# Fitting a nanobody to a greasy, charge-ringed helical face of RecX

The target is the regulatory protein RecX from *Ligilactobacillus agilis*; the stretch used here may be a single domain of it. The binder is a nanobody, a single antibody domain of 117 residues. Both chains are numbered sequentially, not by an antibody scheme.

Target sequence: MQGDARKGAIEEYAARQSAYARQEERVKTIKGLVKLNFTKEQIIDFLTQNLNLSQQEADNAYNQAMATA

Starting binder sequence: EVQLVESGGGLVQPGGSLRLSCAASGGSISDGPVGWFRQAPGKEREFVAAIDLREGETAYADSVKGRFTISADNSKNTAYLQMNSLKPEDTAVYYCAKPRDRYTLDWGQGTLVTVSS

Predicted complex (target, then binder):
């Protein structure tokens, strides 16, 4: 029981770290695309059609990228 | 409507080089940005490099800086991605993309690059 709980916690931590890395990469991508004059709408299209994000998730990612310098 | 065709992919050993081409028709590569993206099996499609010929601006993903160079030839309506010092991690289908309109992108069908010994 205790070993299973410890294993589950490690797996949860690893999953969270992977999600953070994906999110950081998305932010860098969005910033690069904005610098190169892709429109917000084109970027959202990429996030939804090619990364399979929901509209809300894509909006959130875009807003996060624009909020960081 | 712009049609994009990627070519130049293939099998190459680590440390090797390839040059990808993205030939456009039905529109000009010089009227806006052109980007290269890639997608490895089981992974999200990711940005690699882009160029905006109007401004001469380029951008690169951190993972390819110093190894990849994007360029374009207006007379051939073609963008290029020169890939040097290739690593197994660069194995992916490479896609080029260009704005179709304010809202959407046009994509090519992709060209496969495999880096393996």
């Amino acid at each position: 029981m205790q070993g299973d709980a410890r294993k589950g916690a490690i797996e949860e931590y690893a999953a969270r770290q992977s999600a953070y890395a994906r999110q950081e990469e998305r932010v860098k991508t969005i910033k690069g695309l904005v610098k190169l004059n892709f429109t917000k709408e084109q970027i959202i299209d990429f996030l939804t059609q090619n990364l399979n994000l929901s509209q809300q998730e894509a909006d959130n990612a875009y807003n996060q990228a624009m909020a960081t310098a | 409507e712009v049609q994009l065709v990627e070519s130049g992919g293939g099998l190459v050993q680590p440390g090797g080089s390839l040059r990808l081409s993205c030939a456009a028709s039905g529109g000009s590569i010089s009227d806006g940005p052109v980007g290269w993206f890639r997608q490895a099996p089981g992974k999200e499609r990711e940005f690699v490099a882009a160029i905006d010929l109007r401004e001469g601006e380029t951008a690169y993903a951190d993972s390819v800086k110093g190894r990849f160079t994007i360029s374009a030839d207006n007379s051939k309506n073609t963008a290029y991605l020169q890939m040097n010092s290739l690593k197994p991690e660069d194995t992916a289908v490479y896609y080029c993309a260009k704005p179709r309109d304010r809202y959407t992108l046009d994509w090519g069908q992709g060209t496969l690059v495999t880096v393996s010994s």

The site is mostly helical and chemically mixed. The target's Leu33, Leu36, Phe38, Phe46 and Leu51 offer greasy surface, but charges surround them: Arg22, Arg26 and Lys35 on one hand, Glu25, Glu41 and Asp45 on the other. Asn37, Gln42 and Asn50 add polar groups that want hydrogen bonds. A binder must cover the grease without burying a charge unpaired.

The starting binder does this with more than its loops. Framework residues Phe37, Arg45, Phe47 and Trp107 lie along the target's Leu33, Phe46 and Asn50, CDR2 reaches Leu36 and Asn37, and CDR3 covers Phe38, Glu41, Gln42 and Asp45.

Everything below is computed: a model predicts the structures, and its assessment of the interface, not a laboratory assay, settles each outcome. Each round is compared with the parent sequence, meaning the best design so far.

## Round 1: p.Pro99Ile and p.Arg102Met

Both substitutions fall in CDR3 of the binder. Pro99 rests against the target's Phe38 and Gln42. Arg102 forms a salt bridge with the target's Glu41, and its backbone hydrogen-bonds to Thr39.

In the model, the pair renders the binder much less sticky toward the target, so the parent sequence stays. The prediction does not settle on a placement for the variant, so its new contacts cannot be read, and the drop cannot be assigned to either residue.

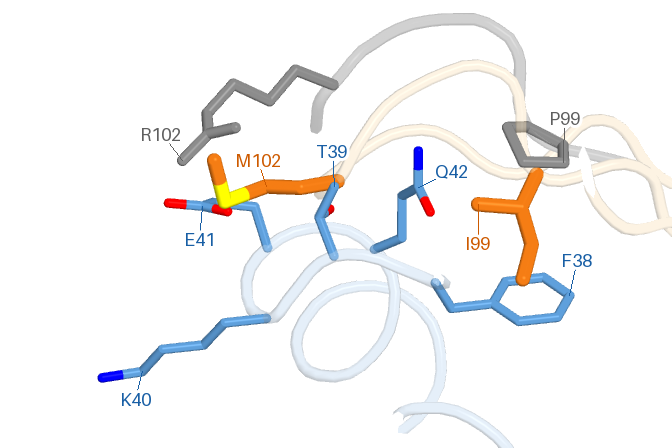
Binder substitutions p.Arg102Met and p.Pro99Ile laid onto the earlier pose, old side chains gray and new ones orange, with the target's Phe38, Thr39, Lys40, Glu41 and Gln42 in blue. Here and below, any dashes link polar atoms that lie close in one sampled model; some don't hold up in repeat predictions, and the text doesn't count them.

## Round 2: p.Pro33Leu, p.Thr104Ala and p.Leu105Ile

Pro33, in CDR1, sits against the target's Phe38. In CDR3, Thr104 lies on the target's Asp45, and Leu105 covers Phe38 and Gln42.

Predicted binding of the triple variant is far worse than that of the parent sequence, which is kept. Again no reliable placement emerges. Leucine and isoleucine are both greasy, so hydrophobic character alone is probably not enough here; side-chain shape may matter too.

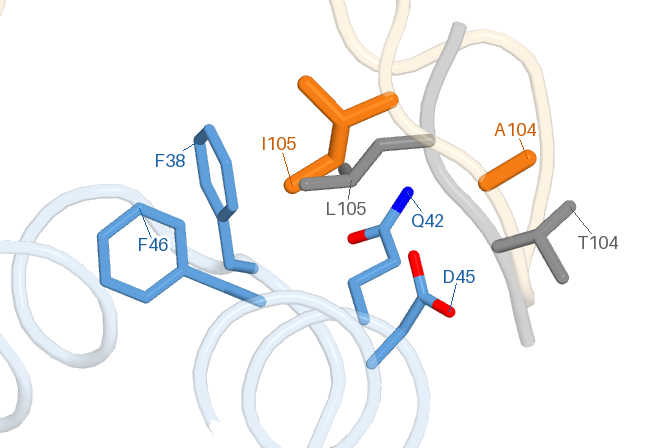
Binder substitutions p.Leu105Ile and p.Thr104Ala near the target's Phe38, Gln42, Asp45 and Phe46.

## Round 3: p.Pro33Arg, p.Asp52Glu and p.Leu105Glu

Pro33 and Leu105 are the same Phe38-facing residues as before. Asp52, in CDR2, hydrogen-bonds to the target's Asn37.

Should the binder carry all three, its affinity for the target is predicted to fall sharply, and the parent sequence stays. The variant's pose is too uncertain to interpret. A likely contributor is charge: two of the three substitutions put a charged side chain where a greasy one meets Phe38.

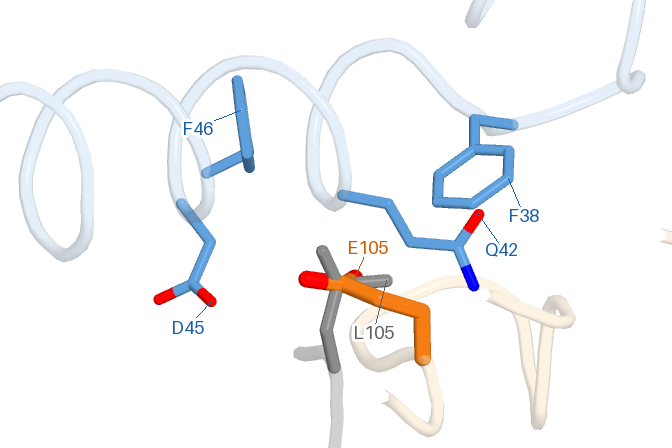
Binder substitution p.Leu105Glu near the target's Phe38, Gln42, Asp45 and Phe46.

## Round 4: p.Asp101Glu and p.Tyr103Ser

These are CDR3 neighbours. Asp101 hydrogen-bonds to the target's Gln42 through its backbone, while the Tyr103 side chain lies on the target's Glu41.

Annotation for the binder: the pair is predicted to make it bind the target much worse, and it is not carried forward. The model gives no dependable view of the new contacts. Serine is far smaller than tyrosine and has no ring, so lost contact surface is a plausible part of the cost.

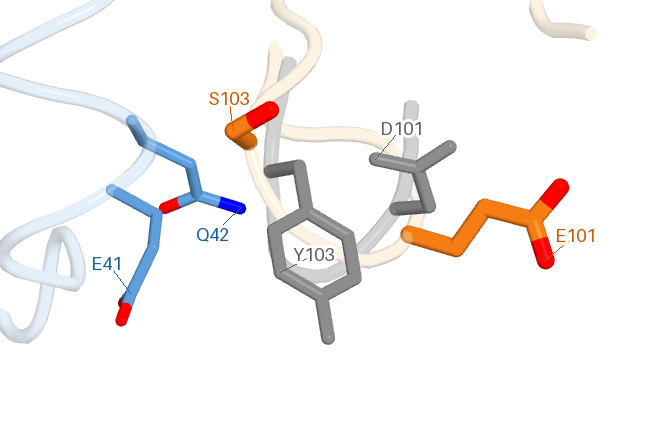
Binder substitutions p.Tyr103Ser and p.Asp101Glu near the target's Glu41 and Gln42.

## Round 5: p.Arg102Asp and p.Tyr103Ser

Tyr103 again gives up its place on the target's Glu41. Arg102 provides the salt bridge to that same Glu41 and a backbone hydrogen bond to Thr39.

The model expects this binder to be much less sticky toward the target, and the parent sequence stands. The variant has no trustworthy pose. The loss of the tyrosine ring is common to this round and the previous one, which makes it a reasonable suspect, though neither round tests it alone.

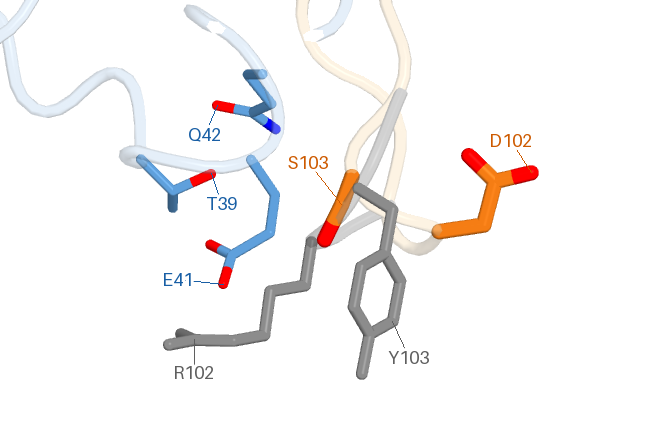
Binder substitutions p.Tyr103Ser and p.Arg102Asp near the target's Thr39, Glu41 and Gln42.

## Round 6: p.Glu57Asp and p.Asp101Val

Glu57, in CDR2, only grazes the target's Lys35 and Leu36. Asp101 again offers its backbone to the target's Gln42.

Predicted binding after the two substitutions is far worse than that of the parent sequence, which is retained. No firm pose is available. The old contacts do not explain so large a drop: one side chain hardly meets the target, and the other residue's listed bond comes from its backbone.

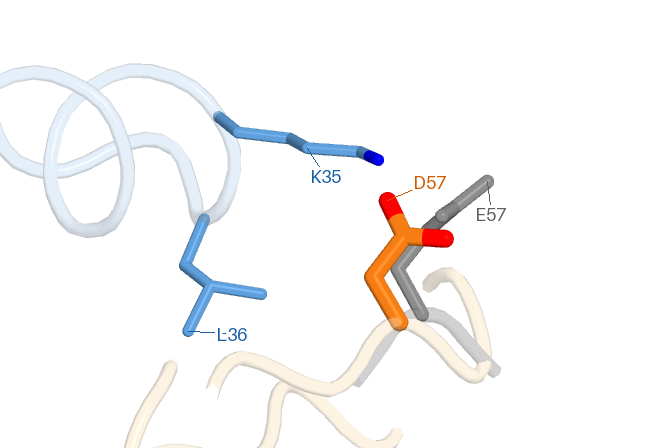
Binder substitution p.Glu57Asp near the target's Lys35 and Leu36.

## Round 7: p.Arg54Ala and p.Tyr103Asp

Arg54, in CDR2, makes only light contact with the target's Asn37. Tyr103 is the CDR3 ring resting on the target's Glu41.

Should the binder carry this pair, its affinity for the target is predicted to fall, plainly though not as steeply as in the rounds above. The parent sequence stays. The new contacts remain unresolved, but aspartate gives up the ring and probably sets a negative charge near the negative Glu41.

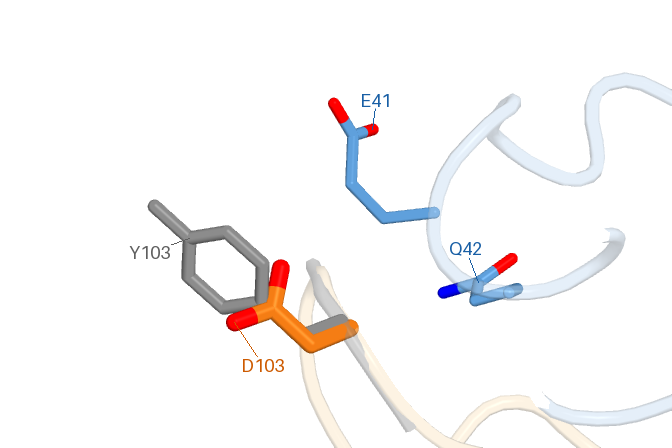
Binder substitution p.Tyr103Asp near the target's Glu41 and Gln42.

## Round 8: p.Glu57Lys and p.Arg102Glu

Glu57 skims the target's Lys35 and Leu36 from CDR2. Arg102, in CDR3, holds the salt bridge to the target's Glu41 and the backbone hydrogen bond to Thr39.

Annotation for the binder: the pair is predicted to make it bind the target better. Both substitutions are carried into the new parent sequence. Lys57 still only skims Lys35 and Leu36, and Glu102 keeps the backbone bond to Thr39 without the salt bridge. Elsewhere, the binder's Glu55 gains a hydrogen bond to the target's Asn37. Simple charge pairing does not account for the gain, and the two contributions cannot be separated.

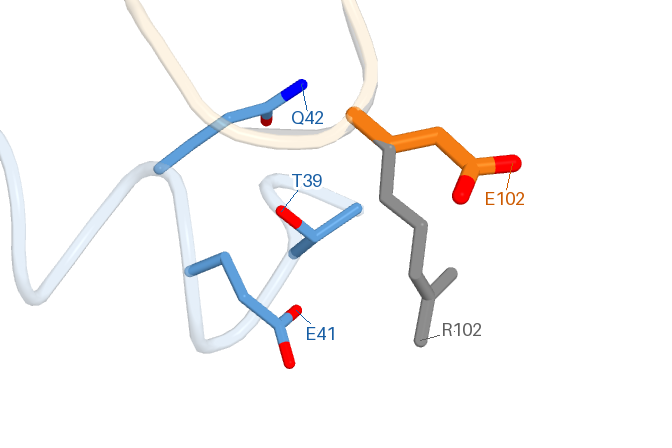
Binder substitution p.Arg102Glu near the target's Thr39, Glu41 and Gln42.

## Round 9: p.Gly32Ser, p.Leu53Gln and p.Thr104Arg

Gly32 in CDR1 and Leu53 in CDR2 have no lasting contact with the target. Thr104, in CDR3, lies on the target's Asp45.

The model expects the binder with these three to be stickier toward the target, and all three join the parent sequence. Ser32 and Gln53 still make no steady contact. Arg104 remains on Asp45, and the binder's Glu44 now also rests against the target's Arg22. A positive side chain beside the negative Asp45 is a likely help, although the other two substitutions may contribute.

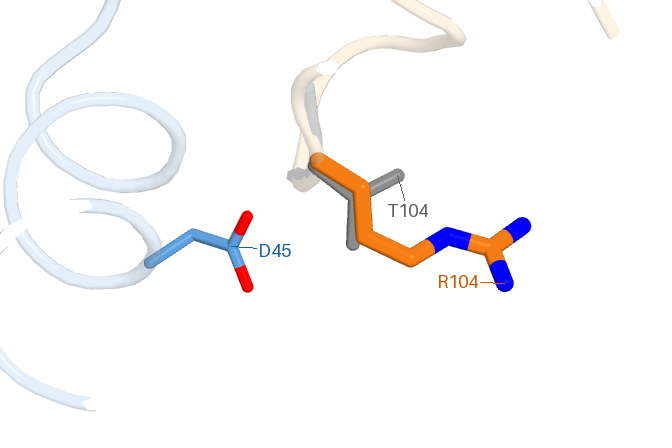
Binder substitution p.Thr104Arg near the target's Asp45.

## Round 10: p.Tyr103Ile, p.Arg104Tyr and p.Leu105Ile

Three consecutive CDR3 residues change. Tyr103 covers the target's Glu41 and Arg104 lies on Asp45. Leu105 sits against Phe38 and Gln42, and its backbone hydrogen-bonds to Asp45.

Predicted binding is far worse than that of the parent sequence, which stays. Ile103 only brushes the target's Glu41, Gln42 and Asp45. Tyr104 stays on Asp45, and Ile105 keeps Phe38 and Gln42 but loses the backbone bond. The binder's Phe47 also leaves the target's Leu33, and Pro99 leaves Gln42. The smaller, ringless Ile103 plausibly accounts for some of the thinning.

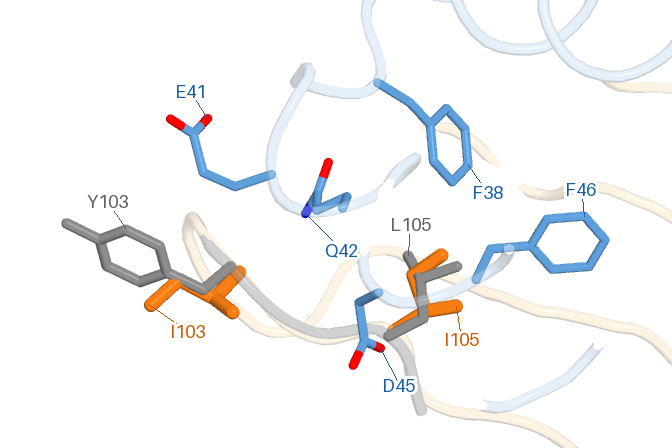
Binder substitutions p.Leu105Ile and p.Tyr103Ile near the target's Phe38, Glu41, Gln42, Asp45 and Phe46.

## Round 11: p.Pro33Ser, p.Arg54Phe and p.Arg104Met

Pro33 rests on the target's Phe38 from CDR1. Arg54, in CDR2, lightly touches the target's Asn37, and Arg104, in CDR3, lies on Asp45.

Should the binder carry these three, its affinity for the target is predicted to fall steeply; none is kept. Ser33 stays on Phe38 and its side chain even gains a hydrogen bond to the backbone of the target's Leu36. But Phe54 loses its target contact, Met104 merely skims Gln42 and Asp45, and the binder's Glu55 and Leu105 lose their hydrogen bonds to Asn37 and Asp45. Uncharged methionine cannot answer Asp45's charge, which may be part of the cost.

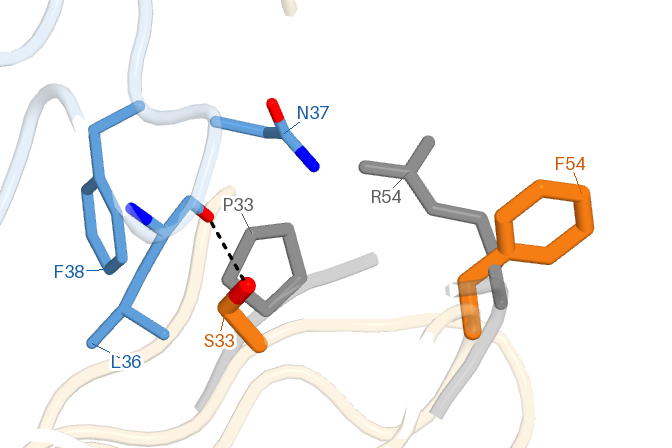
Binder substitutions p.Pro33Ser and p.Arg54Phe near the target's Leu36, Asn37 and Phe38.

## Round 12: p.Pro99Gly and p.Glu102Arg

Pro99 covers the target's Phe38 and Gln42. Glu102 bonds to the target's Thr39 through its backbone; the substitution restores the arginine of the starting binder.

Annotation for the binder: the pair is predicted to make it bind the target about as well as before, and the parent sequence is kept. Gly99 gives up Phe38 and only grazes Gln42. Arg102 retains the backbone bond to Thr39, and the binder's Pro33 now also meets the target's Asn37. That new contact may offset the one lost at position 99.

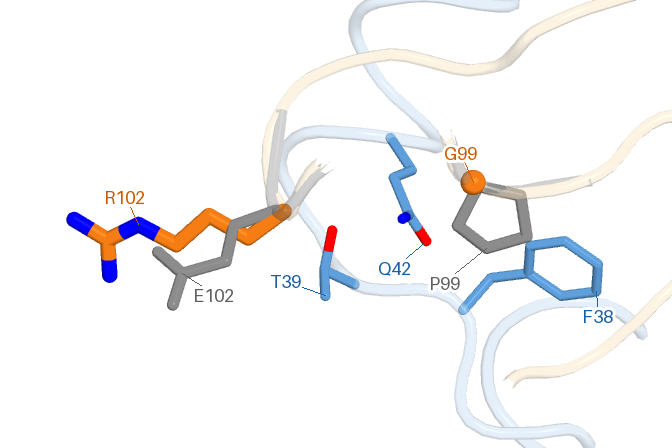
Binder substitutions p.Glu102Arg and p.Pro99Gly near the target's Phe38, Thr39 and Gln42.

## Round 13: p.Ile51Arg and p.Glu102Asp

Ile51, in CDR2, lightly touches the target's Leu36. Glu102 contributes its backbone bond to the target's Thr39.

The model expects the binder to become much less sticky toward the target, so the parent sequence remains. It finds no convincing placement for the variant. A long, charged arginine is probably a poor neighbour for greasy Leu36, but the share owed to Asp102 is unknown.

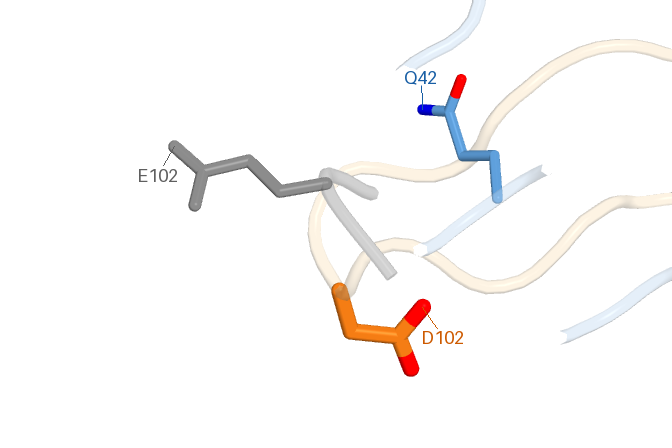
Binder substitution p.Glu102Asp laid onto the earlier pose, near the target's Gln42.

## Round 14: p.Ala50Gly and p.Asp101Pro

Ala50, in CDR2, sits against the target's Leu36. Asp101, in CDR3, makes a backbone hydrogen bond to the target's Gln42.

Predicted binding is better than that of the parent sequence, and both substitutions are carried forward. Gly50 and Pro101 each make only slight contact with their old partners. The backbone bond from Glu102 to Thr39 goes, as does the packing of Arg104 against Asp45. In return, the binder's Pro33 and Phe47 both settle on the target's Leu36, and Glu46 lies against Glu25 despite their like charges. The smaller glycine may leave its neighbours room to reach Leu36.

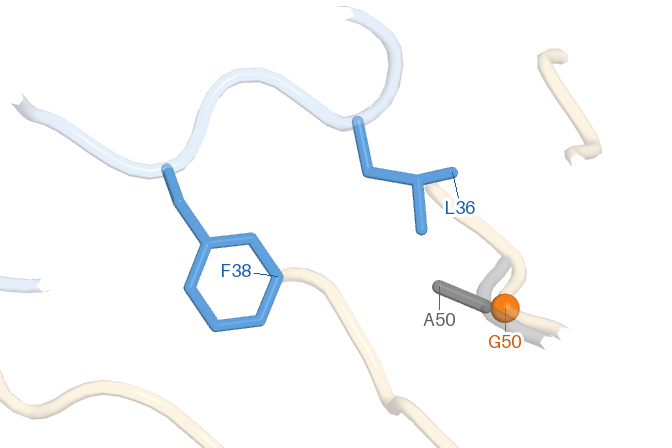
Binder substitution p.Ala50Gly near the target's Leu36 and Phe38.

## Round 15: p.Ser32Gly, p.Gly50Ala and p.Glu55Asp

Ser32 has no steady target contact, and Gly50 only skims the target's Leu36; both return to their starting residues. Glu55, in CDR2, hydrogen-bonds to the target's Asn37.

Should the binder carry all three, its affinity for the target is predicted to drop sharply, and the parent sequence stays. The variant's contacts cannot be read with confidence. Aspartate keeps the charge of glutamate but is shorter, so it may reach Asn37 less well.

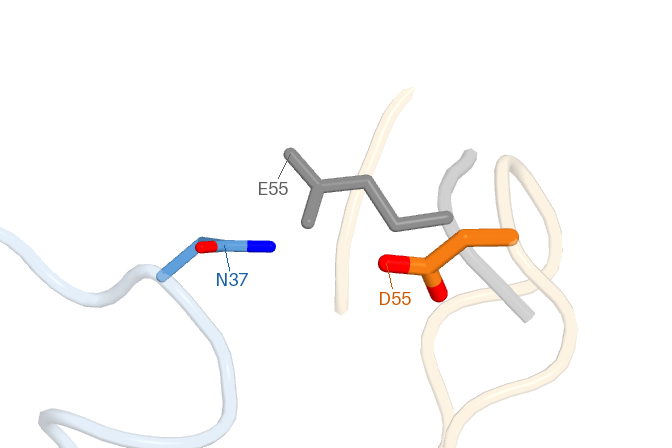
Binder substitution p.Glu55Asp near the target's Asn37.

## Round 16: p.Gly50Arg and p.Asp52Thr

Both residues are in CDR2. Gly50 lies lightly by the target's Leu36, and Asp52 hydrogen-bonds to the target's Asn37.

Annotation for the binder: the pair is predicted to make it bind the target far worse, and neither substitution is kept. The pose is not dependable. Arginine brings both bulk and charge to a tight spot beside Leu36, a likely source of trouble, but the change at position 52 may matter as much.

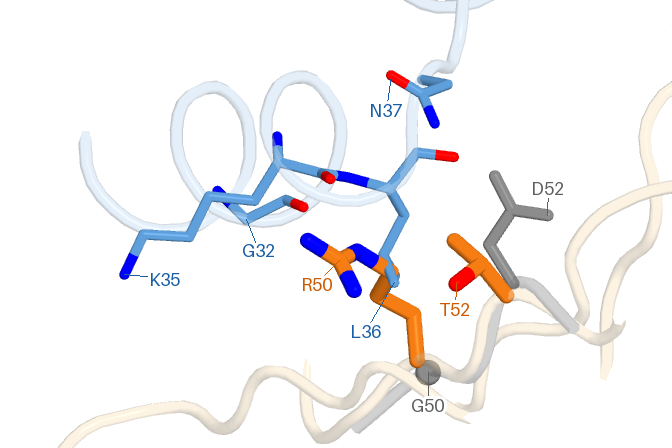
Binder substitutions p.Gly50Arg and p.Asp52Thr laid onto the earlier pose, near the target's Gly32, Lys35, Leu36 and Asn37.

## Round 17: p.Ile51Leu, p.Asp52Ile and p.Ala59Asn

All three are in CDR2. Ile51 grazes the target's Leu36, Asp52 hydrogen-bonds to Asn37, and Ala59 rests on Lys35 and Leu36.

The model expects a binder much less sticky toward the target, and the parent sequence stands. Leu51 still grazes Leu36, Ile52 only skims Lys35, Leu36 and Asn37, and Asn59 slightly touches Gly32 and Lys35. Arg104 regains its packing on Asp45, but the binder's Pro33 leaves Phe38, Phe37 leaves Phe46 and Glu46 leaves Glu25. Isoleucine's side chain cannot replace aspartate's hydrogen bond to Asn37, which probably contributes.

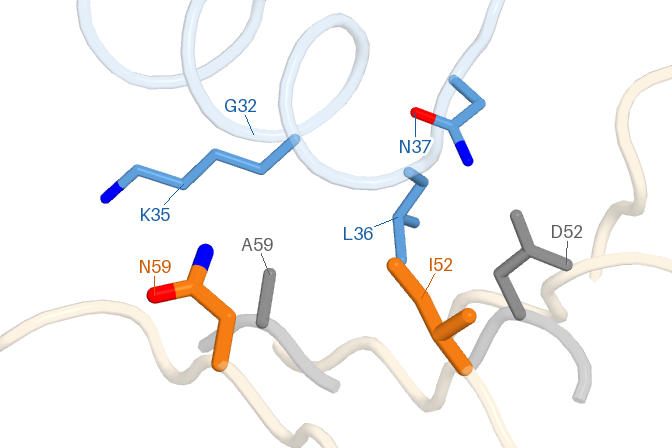
Binder substitutions p.Ala59Asn and p.Asp52Ile near the target's Gly32, Lys35, Leu36 and Asn37.

## Round 18: p.Ala59Asn and p.Pro101Tyr

Ala59 sits on the target's Lys35 and Leu36. Pro101, in CDR3, lightly touches the target's Gln42.

Predicted binding is on par with that of the parent sequence, which is retained. Asn59 keeps Lys35 and Leu36, and its side chain adds a hydrogen bond to the backbone of the target's Gly32. Tyr101 makes a backbone bond to Gln42, but the binder's Arg100 loses its own, and Tyr103 leaves Asp45. Gains and losses seem to balance.

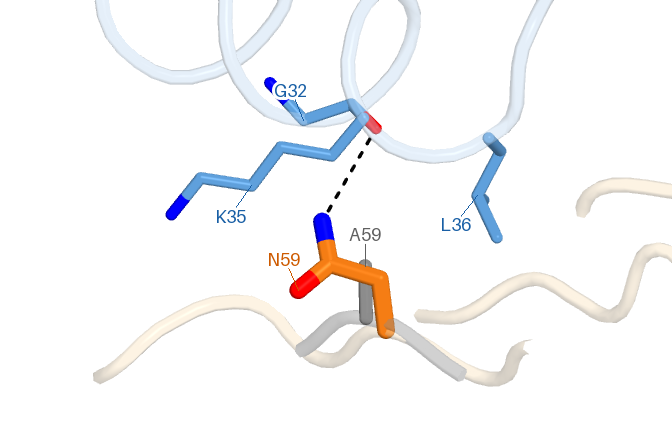
Binder substitution p.Ala59Asn near the target's Gly32, Lys35 and Leu36.

## The design that stands

The best design is the parent sequence set in round 14. It differs from the start by p.Gly32Ser, p.Ala50Gly, p.Leu53Gln, p.Glu57Lys, p.Asp101Pro, p.Arg102Glu and p.Thr104Arg. Its predicted binding is far better than that of the starting binder, and its modelled interface is confident. Whether it binds in reality is unknown.

Final binder sequence: EVQLVESGGGLVQPGGSLRLSCAASGGSISDSPVGWFRQAPGKEREFVAGIDQREGKTAYADSVKGRFTISADNSKNTAYLQMNSLKPEDTAVYYCAKPRPEYRLDWGQGTLVTVSS

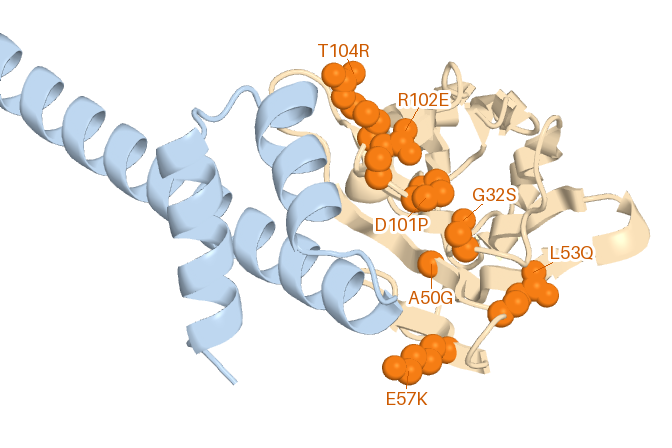
The whole final complex, target in pale blue and binder in pale orange, with the side chains that differ from the start shown as orange spheres.

## What this target wants from a binder

The predictions favor a broad greasy base. In the final model, the binder's Phe37, Phe47 and Trp107 cover the target's Leu33, Leu36 and Phe46, with Pro33 and Leu105 around Phe38. Every replacement tried at 33 or 105 comes with a large predicted loss, always in company, so keeping both is the cautious choice.

At position 103 the predictions favor an aromatic side chain: serine, aspartate and isoleucine all appear only in weaker variants. Next to it, a positive residue at 104 suits the target's Asp45, and the final model shows that salt bridge. Alanine, tyrosine and methionine there accompany large losses, though never alone.

Around the target's Asn37, the predictions favor acidic Asp52 and Glu55, both hydrogen-bonded to it in the final model. No substitution at either position does well, but none is tested by itself. Near Leu36, position 50 seems to want something very small; arginine there, or at 51, is best avoided.

Some positions are more forgiving. Glycine at 99, arginine at 102, asparagine at 59 and tyrosine at 101 all occur in variants predicted to match their parent. Yet isoleucine at 99 and aspartate at 102 occur only in much weaker ones, so tolerance depends on the residue and its companions. The most useful next step is to test single substitutions at 33, 52, 55, 103 and 105, where the pattern is consistent but the individual causes remain unseparated.